Mutational review of a minibinder against a bacterial DUF1795 domain-containing protein

Target sequence: MQRKKMFTKNKNKKAPLPGGTILLNKLFEMKLPPDWTDQSIYRFEGPEEDGIRHNIYLNIEHNVESGDIIEYAQKNMNAVAQELQGYEELKQGQVTLTNGIPAFEVVYKWCPVEDREVYQRVVYVLIRHTGYILTATFSKKSWKTYGPVVNKILMSFSVPRFGER

Starting binder, 63 residues: MSREEFLEKLAEALIPQIKKFLKRIEDVLNSGDGGDKKKKIKKILKTAKNVIIIFLQIFHKYL

Modelled complex:
Amino acid sequence: MQRKKMFTKNKNKKAPLPGGTILLNKLFEMKLPPDWTDQSIYRFEGPEEDGIRHNIYLNIEHNVESGDIIEYAQKNMNAVAQELQGYEELKQGQVTLTNGIPAFEVVYKWCPVEDREVYQRVVYVLIRHTGYILTATFSKKSWKTYGPVVNKILMSFSVPRFGER
Amino acid sequence: MSREEFLEKLAEALIPQIKKFLKRIEDVLNSGDGGDKKKKIKKILKTAKNVIIIFLQIFHKYL
């Protein structure tokens, strides 16, 4: 099944596929039946500096029941926070991404190991019934040095065709 | 604390986290509460996934 040509028997040959075919990152493509959903989790890494490497996870949730980004984000974060030793929320609130997409941010720290804090910044985006959860992790030291750079990356997140309409 | 020592302790901390989620699933399965076990288990697994991803992020930062 070709992504754009499965049902194109017309002169244009560019007509969208009915029912949709779920694709694909920059490195590969794969044909999925219309009733399959992409449940991928993405991890992005920065360059190594001083023996550490910053990364960002993107988790995508489908069929989110909430229509309210604040409710969605807080329900998700509250469930996770109960599991994190030494959890301390540092801030939360609504933010607007660089391209105008509304988002909700939570910044917290916790102690995965005794006497060692990690800092995490989470950005939630809810568009229709699809939730996007971006998470970045920092040490106490790297929070100050790399936090702004990584935050800029998080704020650049976009969904194709957002605002179309 | 050295990087290797931190990673080792982080791996050790993951064990009780996994055991907590397994215990919660067991409790749901053994409860007399009838009609919503699937929904409760799905919620536990979603939280477990999110916590495991957090641990992986920390591992990947230092590996």

The site on the DUF1795 protein comprised strands carrying Asn55, Tyr57, Asn59, Trp110, Thr135 and Thr137, a helix carrying Val80 and Glu83, and loops around Ile52 and Pro112. The binder's second helix lay across the strands, while its first reached the target's Glu83 and Pro112 loop. All structures and binding outcomes here came from computation, not measurement. Each mutant was made from the running best, initially the starting binder, and compared with it.

With p.Phe6Glu + p.Leu56Trp, predicted association with the target deteriorated. Phe6, in the binder's first helix, had rested against target Val113 and Arg116, while Leu56, in the second, only grazed target Tyr57. The mutant could not be placed reliably, so its new contacts were unknown. Replacing a ring with a charge beside valine may have cost hydrophobic contact, although the bulky tryptophan could also have been responsible.

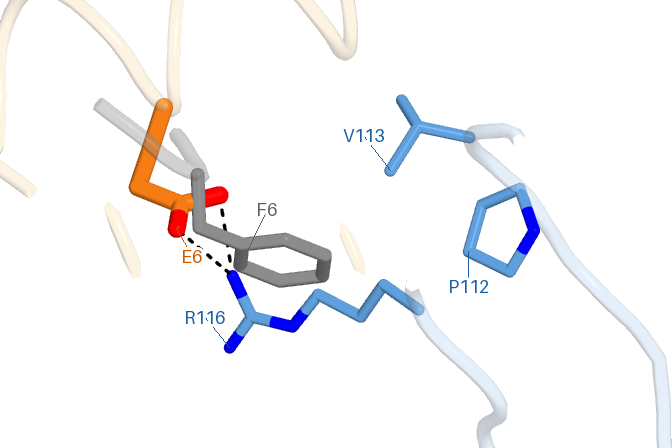
The p.Phe6Glu mutation near target Pro112, Val113 and Arg116, with the old side chain gray, the new one orange and target residues blue, as in all close-ups. These views use one predicted model apiece and draw its polar contacts as dashes; some don't hold up in repeat predictions, and the text doesn't count them.

Applied to the running best, p.Thr47Ile + p.Ile58Tyr disfavored binding in the model. Binder Thr47 had touched target Glu83, and binder Ile58 had nestled among target Trp110, Pro112 and Val118. No dependable complex emerged. That nonpolar cluster may suit a compact aliphatic side chain better than a long, hydroxyl-tipped ring, but the two mutations were not separated.

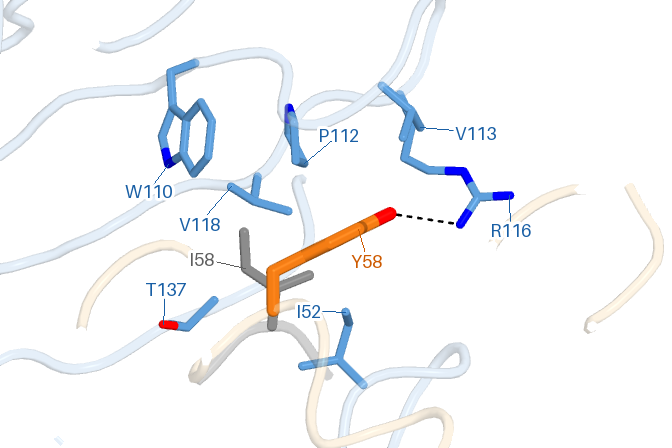
The p.Ile58Tyr mutation with target Trp110, Pro112 and Val118.

Against the target, the p.Lys49Glu + p.Ile53Trp mutant was predicted to perform worse than the running best. Binder Lys49 had brushed target Ile41 and Asn59, and binder Ile53 had lain on target Ile41 and Tyr57. The mutant's position was uncertain. Tryptophan may have fitted this surface poorly, and the charge reversal put an acid in the neighborhood of target Glu61.

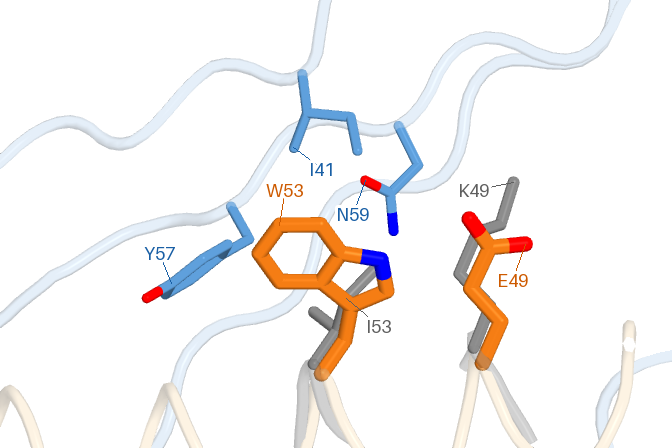
The p.Lys49Glu + p.Ile53Trp mutations with target Ile41, Tyr57 and Asn59.

Making p.Asn50Gln alone was predicted to improve binding. In the middle of the binder's second helix, glutamine kept asparagine's contact with target Val80 and added a hydrogen bond to target Asn76, probably because the extra methylene let its amide reach farther. Nearby, binder Lys49 gained a hydrogen bond to target Asn59, and binder Gln57 gained one to the backbone of target Asn55. This mutant became the running best.

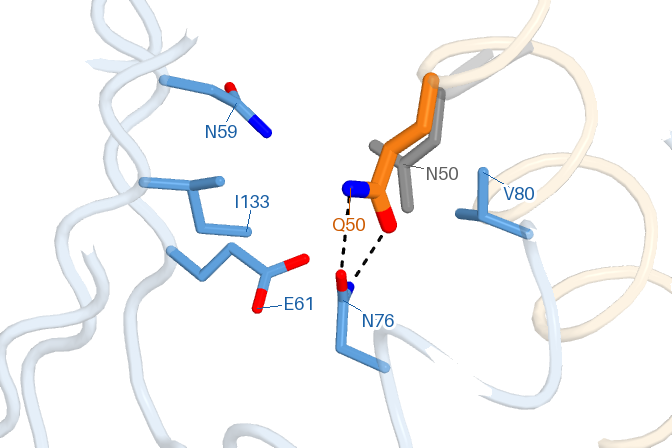
The p.Asn50Gln mutation with target Asn59, Asn76 and Val80.

With p.Met1Leu + p.Lys20Gly + p.Phe21Ala + p.Ile53Val, modelled association weakened. Binder Met1 had touched target Val113, while binder Lys20 had formed a salt bridge with target Glu83 and binder Phe21 had leaned on the same glutamate. Valine also shortened the side chain facing target Ile41 and Tyr57. No trustworthy arrangement was found. Lost contact area and a helix-destabilizing glycine were both plausible causes.

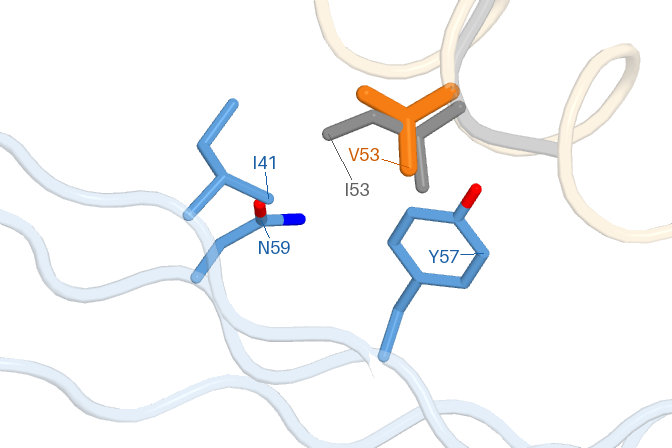
The p.Ile53Val mutation with target Ile41, Tyr57 and Asn59.

Introducing p.Phe6Asp + p.Lys49Ser strongly disfavored predicted binding. The pair removed the binder's ring beside target Val113 and Arg116, along with the lysine that now touched target Ile41 and hydrogen-bonded to target Asn59. The model could not settle on a complex. Both replacements were short and polar, and probably unable to cover the same surfaces.

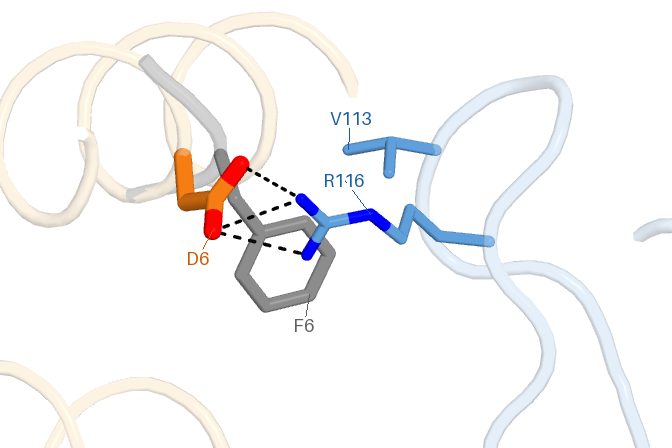
The p.Phe6Asp mutation with target Val113 and Arg116.

The p.Phe6Glu + p.Thr47Trp + p.Ile53Arg + p.Leu56Val mutant performed far worse than the running best in the prediction. Binder Thr47 had by now been sitting against target Ala79, where tryptophan may have been too large. Charges replaced the binder's hydrophobic Phe6 and Ile53, and its slight contact with target Tyr57 at position 56 was left to a shorter residue. With no reliable placement, these effects could not be disentangled.

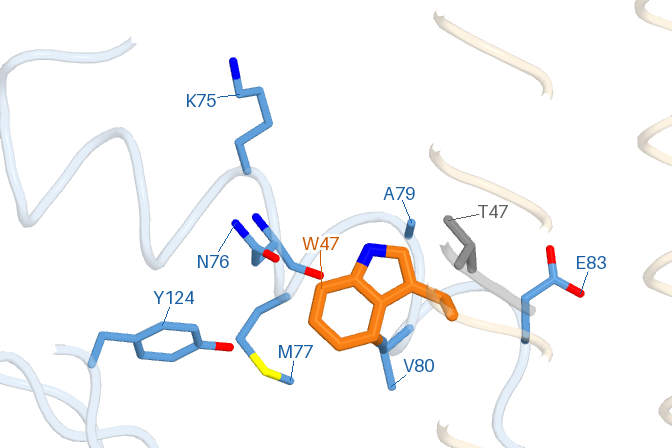
The p.Thr47Trp mutation with target Asn76, Ala79, Val80 and Glu83.

With p.Phe6Leu + p.Lys49Arg made, the binder was expected to bind less well. Although hydrophobicity was kept at binder position 6 and positive charge at 49, the docking became uncertain. The ring against target Val113 and Arg116, or the lysine's amine at target Asn59, may therefore have needed its particular shape.

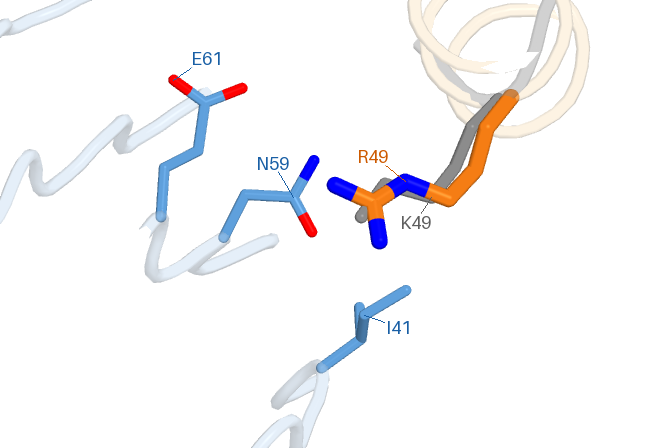
The p.Lys49Arg mutation with target Ile41, Asn59 and Glu61.

With p.Phe21Asn + p.Lys46Leu + p.Gln57Tyr + p.His60Tyr, computed association deteriorated sharply. Binder Gln57 had hydrogen-bonded to target Asn55, Thr135 and Thr137, and binder His60 had touched target Arg43 and hydrogen-bonded to target Tyr57. The other mutations removed the groups behind a contact with target Glu83 and a salt bridge with target Glu61. No credible complex was obtained. A rigid tyrosine at binder position 57 may have crowded the strands, though it was only one suspect.

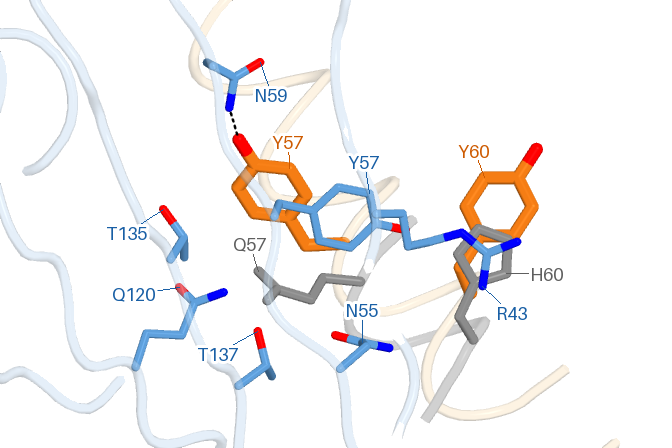
The p.Gln57Tyr + p.His60Tyr mutations with target Arg43, Asn55, Tyr57 and Thr137.

Applied to the running best, p.Arg3Gly was roughly neutral for predicted binding and was not kept. Arg3, near the binder's N-terminus, had only skimmed target Gly51, and glycine made no lasting contact. Binder Met1 lost its contact with target Val113, and hydrogen bonds to the backbone of target Arg53 and Asn55 dropped out, with little apparent cost. The arginine seemed dispensable.

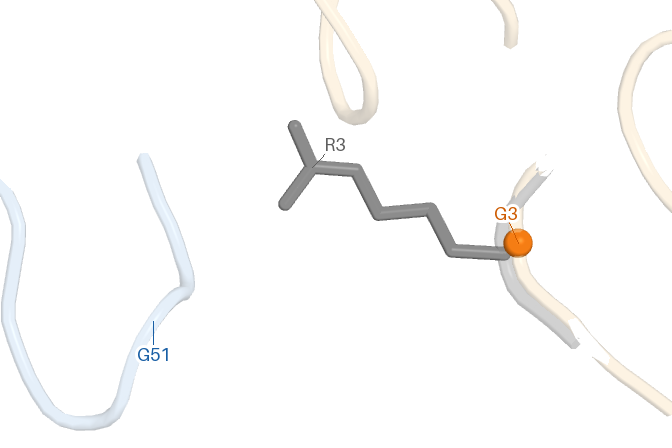
The p.Arg3Gly mutation with target Gly51.

Against the target, the p.Gln57Ser mutant was predicted to outperform the running best. Serine gave up glutamine's contacts with target Thr135 and Ala136 but still hydrogen-bonded to target Asn55 and Thr137 and touched target Tyr57. Binder Ile53 now reached target Asn59, and binder Leu56 settled on target Tyr57. Binder Gln50 switched its hydrogen bond from target Asn76 to Thr135, while binder His60 lost its bond to target Tyr57. The smaller polar residue probably let the helix seat more snugly. It was carried forward.

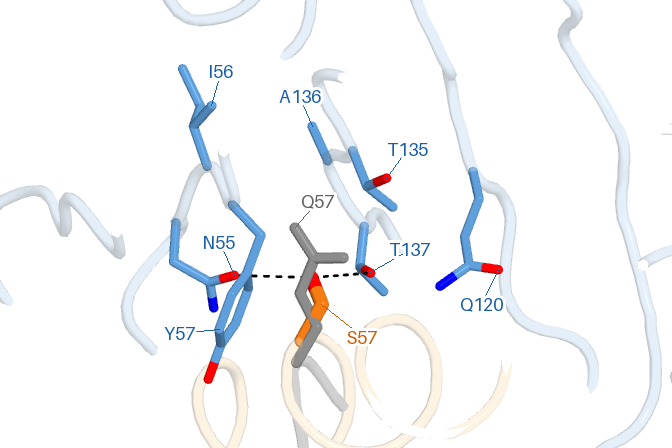
The p.Gln57Ser mutation with target Asn55, Tyr57, Thr135 and Thr137.

If p.Arg3Gln + p.Ala13Gly + p.Thr47Leu + p.Ile53Phe was made, the model predicted much poorer binding. Binder Arg3 had lacked a stable partner, and binder Ala13 had only grazed target Pro112. Binder Thr47, on target Ala79, and binder Ile53, on target Ile41, Tyr57 and Asn59, were more engaged. The mutant had no well-defined placement. Reshaping either close contact may have spoiled the fit, and glycine may have loosened the first helix.

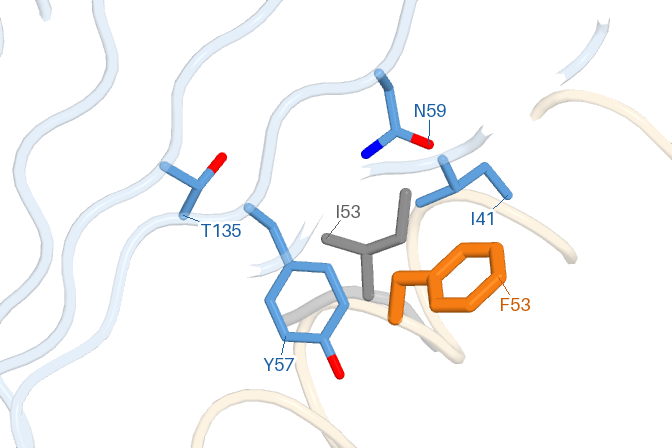
The p.Ile53Phe mutation with target Ile41, Tyr57 and Asn59.

With p.Lys9Leu + p.Lys49Ile + p.Val51Trp + p.Tyr62Gln, predicted association declined. The binder shifted, its residue 9 moving from target Val113 to Pro112. Binder Trp51 kept valine's contact with target Glu83 and added a hydrogen bond to its backbone, and binder Glu8 gained a salt bridge with target Arg116. However, binder position 49 lost target Ile41 and Asn59, position 62 lost target Ile52, Phe6 left target Val113 and Arg116, and Gln50 lost its bond to target Thr135. The new contacts apparently did not make up for the old.

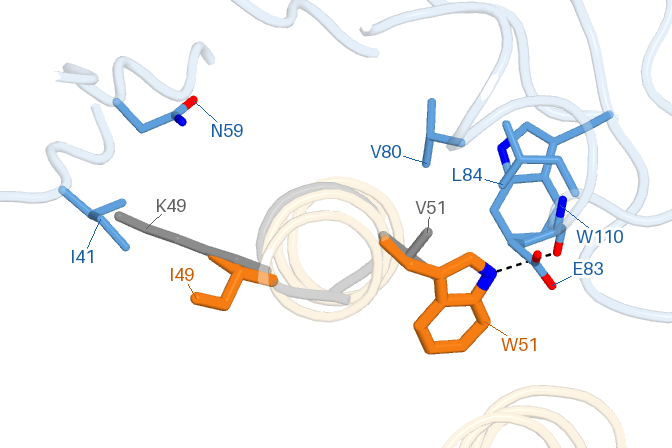
The p.Lys49Ile + p.Val51Trp mutations with target Ile41, Asn59, Glu83 and Trp110.

Applied to the running best, p.Lys46Arg + p.Lys61Phe strongly favored binding in the model. Binder Arg46 preserved the salt bridge with target Glu61 and also lay against that residue. Near the binder's C-terminus, Phe61 gave up lysine's hydrogen bonds to target His54 and Ser142 but kept the backbone bond with target Arg53. It contacted target Ile52, Thr137 and Phe138, as lysine had, and also packed against His54 and Ser139. A ring plausibly filled this partly nonpolar recess without the cost of burying a charge. Neither mutation was tested alone, and both were kept.

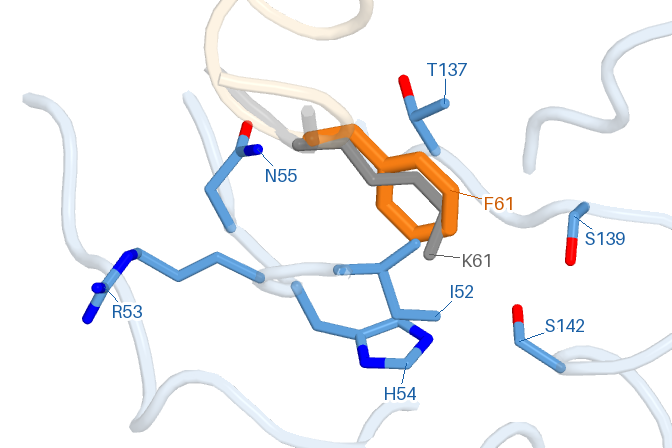
The p.Lys61Phe mutation with target Ile52, His54, Thr137 and Ser139.

The p.Arg3Lys mutant performed on par with the running best in the prediction and was set aside. Binder Arg3 had now been hydrogen-bonding to the backbone of target Gly51, and lysine did the same. Binder Gln50 lost a bond to target Asn59 without evident penalty. Together with the earlier glycine, this suggested a tolerant position.

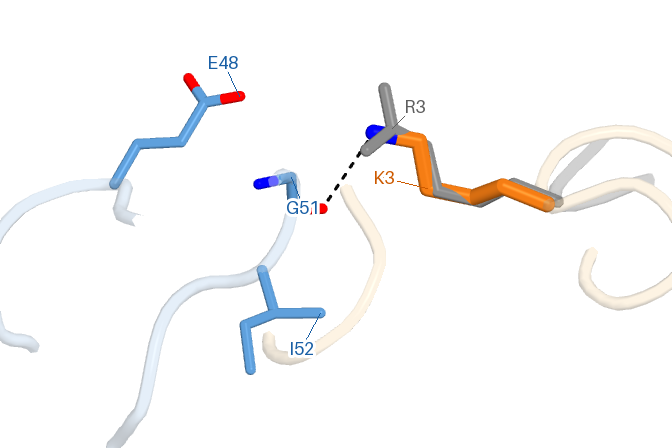
The p.Arg3Lys mutation with target Glu48, Gly51 and Ile52.

With p.Lys43Glu + p.Ile52Ser made, the binder was expected to bind about equally well. Neither second-helix residue had held a consistent contact with the target. Afterward, binder Glu43 only brushed target Lys75 and binder Ser52 still had no partner, which probably explained why such large chemical changes mattered little. Neither was retained.

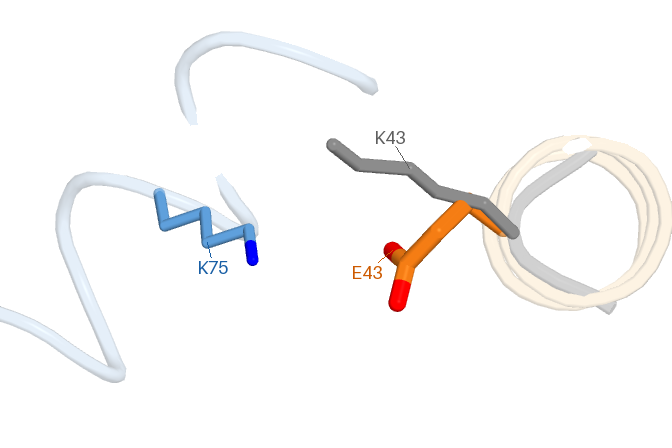
The p.Lys43Glu mutation with target Lys75.

With p.Leu22Ala + p.Ile41Val + p.Thr47Val + p.Ser57Thr, modelled association improved. Binder positions 22 and 41 had no regular target contact before or after. Binder Val47, similar in size to threonine, stayed on target Ala79 but lost Val80. Binder Thr57 kept serine's hydrogen bonds to target Asn55 and Thr137 and added packing against Thr137, while binder Ile58 traded target Pro112 for Gln120. Threonine's methyl may have filled spare room while its hydroxyl stayed engaged, but no single mutation could be credited. The whole set was carried forward.

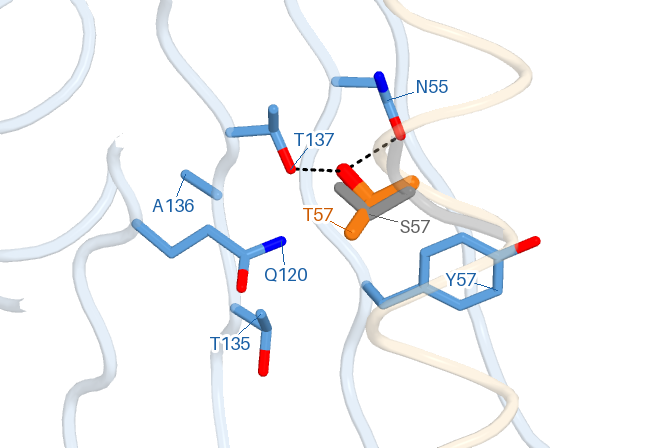
The p.Ser57Thr mutation with target Asn55, Tyr57 and Thr137.

Applied to the running best, p.Phe55Val + p.His60Thr disfavored predicted binding. Binder Val55 still touched target Trp110, presumably over less area than the phenylalanine ring. Binder Thr60 contacted target Asn55 in place of histidine's partner, Arg43, and binder Ile58 moved back from target Gln120 to Pro112. The smaller side chains probably covered the site less fully, and both were dropped.

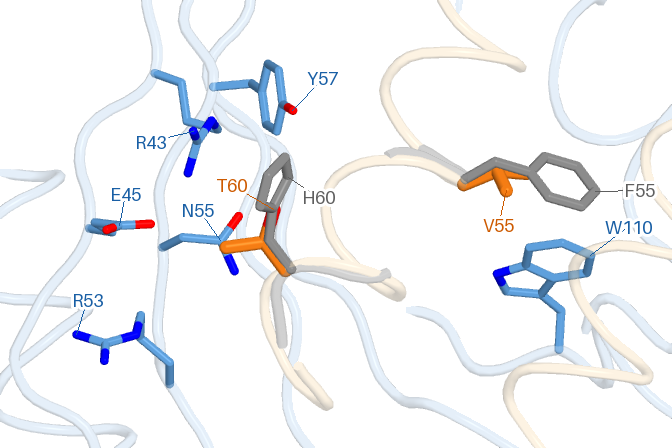
The p.Phe55Val + p.His60Thr mutations with target Arg43, Asn55 and Trp110.

The best design overall carried p.Leu22Ala + p.Ile41Val + p.Lys46Arg + p.Thr47Val + p.Asn50Gln + p.Gln57Thr + p.Lys61Phe. It was predicted to bind far better than the starting binder, with a confidently modelled interface.

Final sequence: MSREEFLEKLAEALIPQIKKFAKRIEDVLNSGDGGDKKKKVKKILRVAKQVIIIFLTIFHFYL

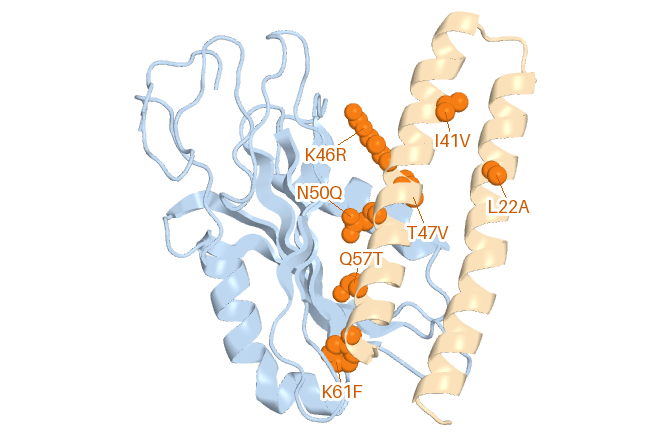
The final complex, with the target pale blue, the binder pale orange and side chains that differ from the start as orange spheres.

For this target, the predictions favored an interface carried mainly by the binder's second helix. The clearest evidence, from single mutations, supported glutamine at binder position 50, which ended up hydrogen-bonded to target Asn59 and Thr135, and a small hydroxyl residue at 57, facing target Asn55 and Thr137. The largest predicted gain paired phenylalanine at 61, in the recess by target Ile52 and Phe138, with arginine at 46, beside target Glu61.

Around these, the predictions favored keeping binder Ile53 on target Ile41 and Tyr57, Lys49 at target Asn59, His60 at target Arg43, and the hydrophobic Ile54, Phe55 and Ile58 around target Trp110. Position 47, against target Ala79, accepted a compact threonine or valine. In the first helix, binder Phe6 covered the target's Val113 loop, and Lys20 and Arg24 paired with target Glu83. Binder positions 3, 43 and 52 appeared tolerant.

The predictions argued against replacing binder Phe6, Lys49 or Ile53, even conservatively, against residues larger than valine at 47, and against tyrosine at 57 or 58. All of those changes came with other mutations, so they marked risks rather than isolated causes.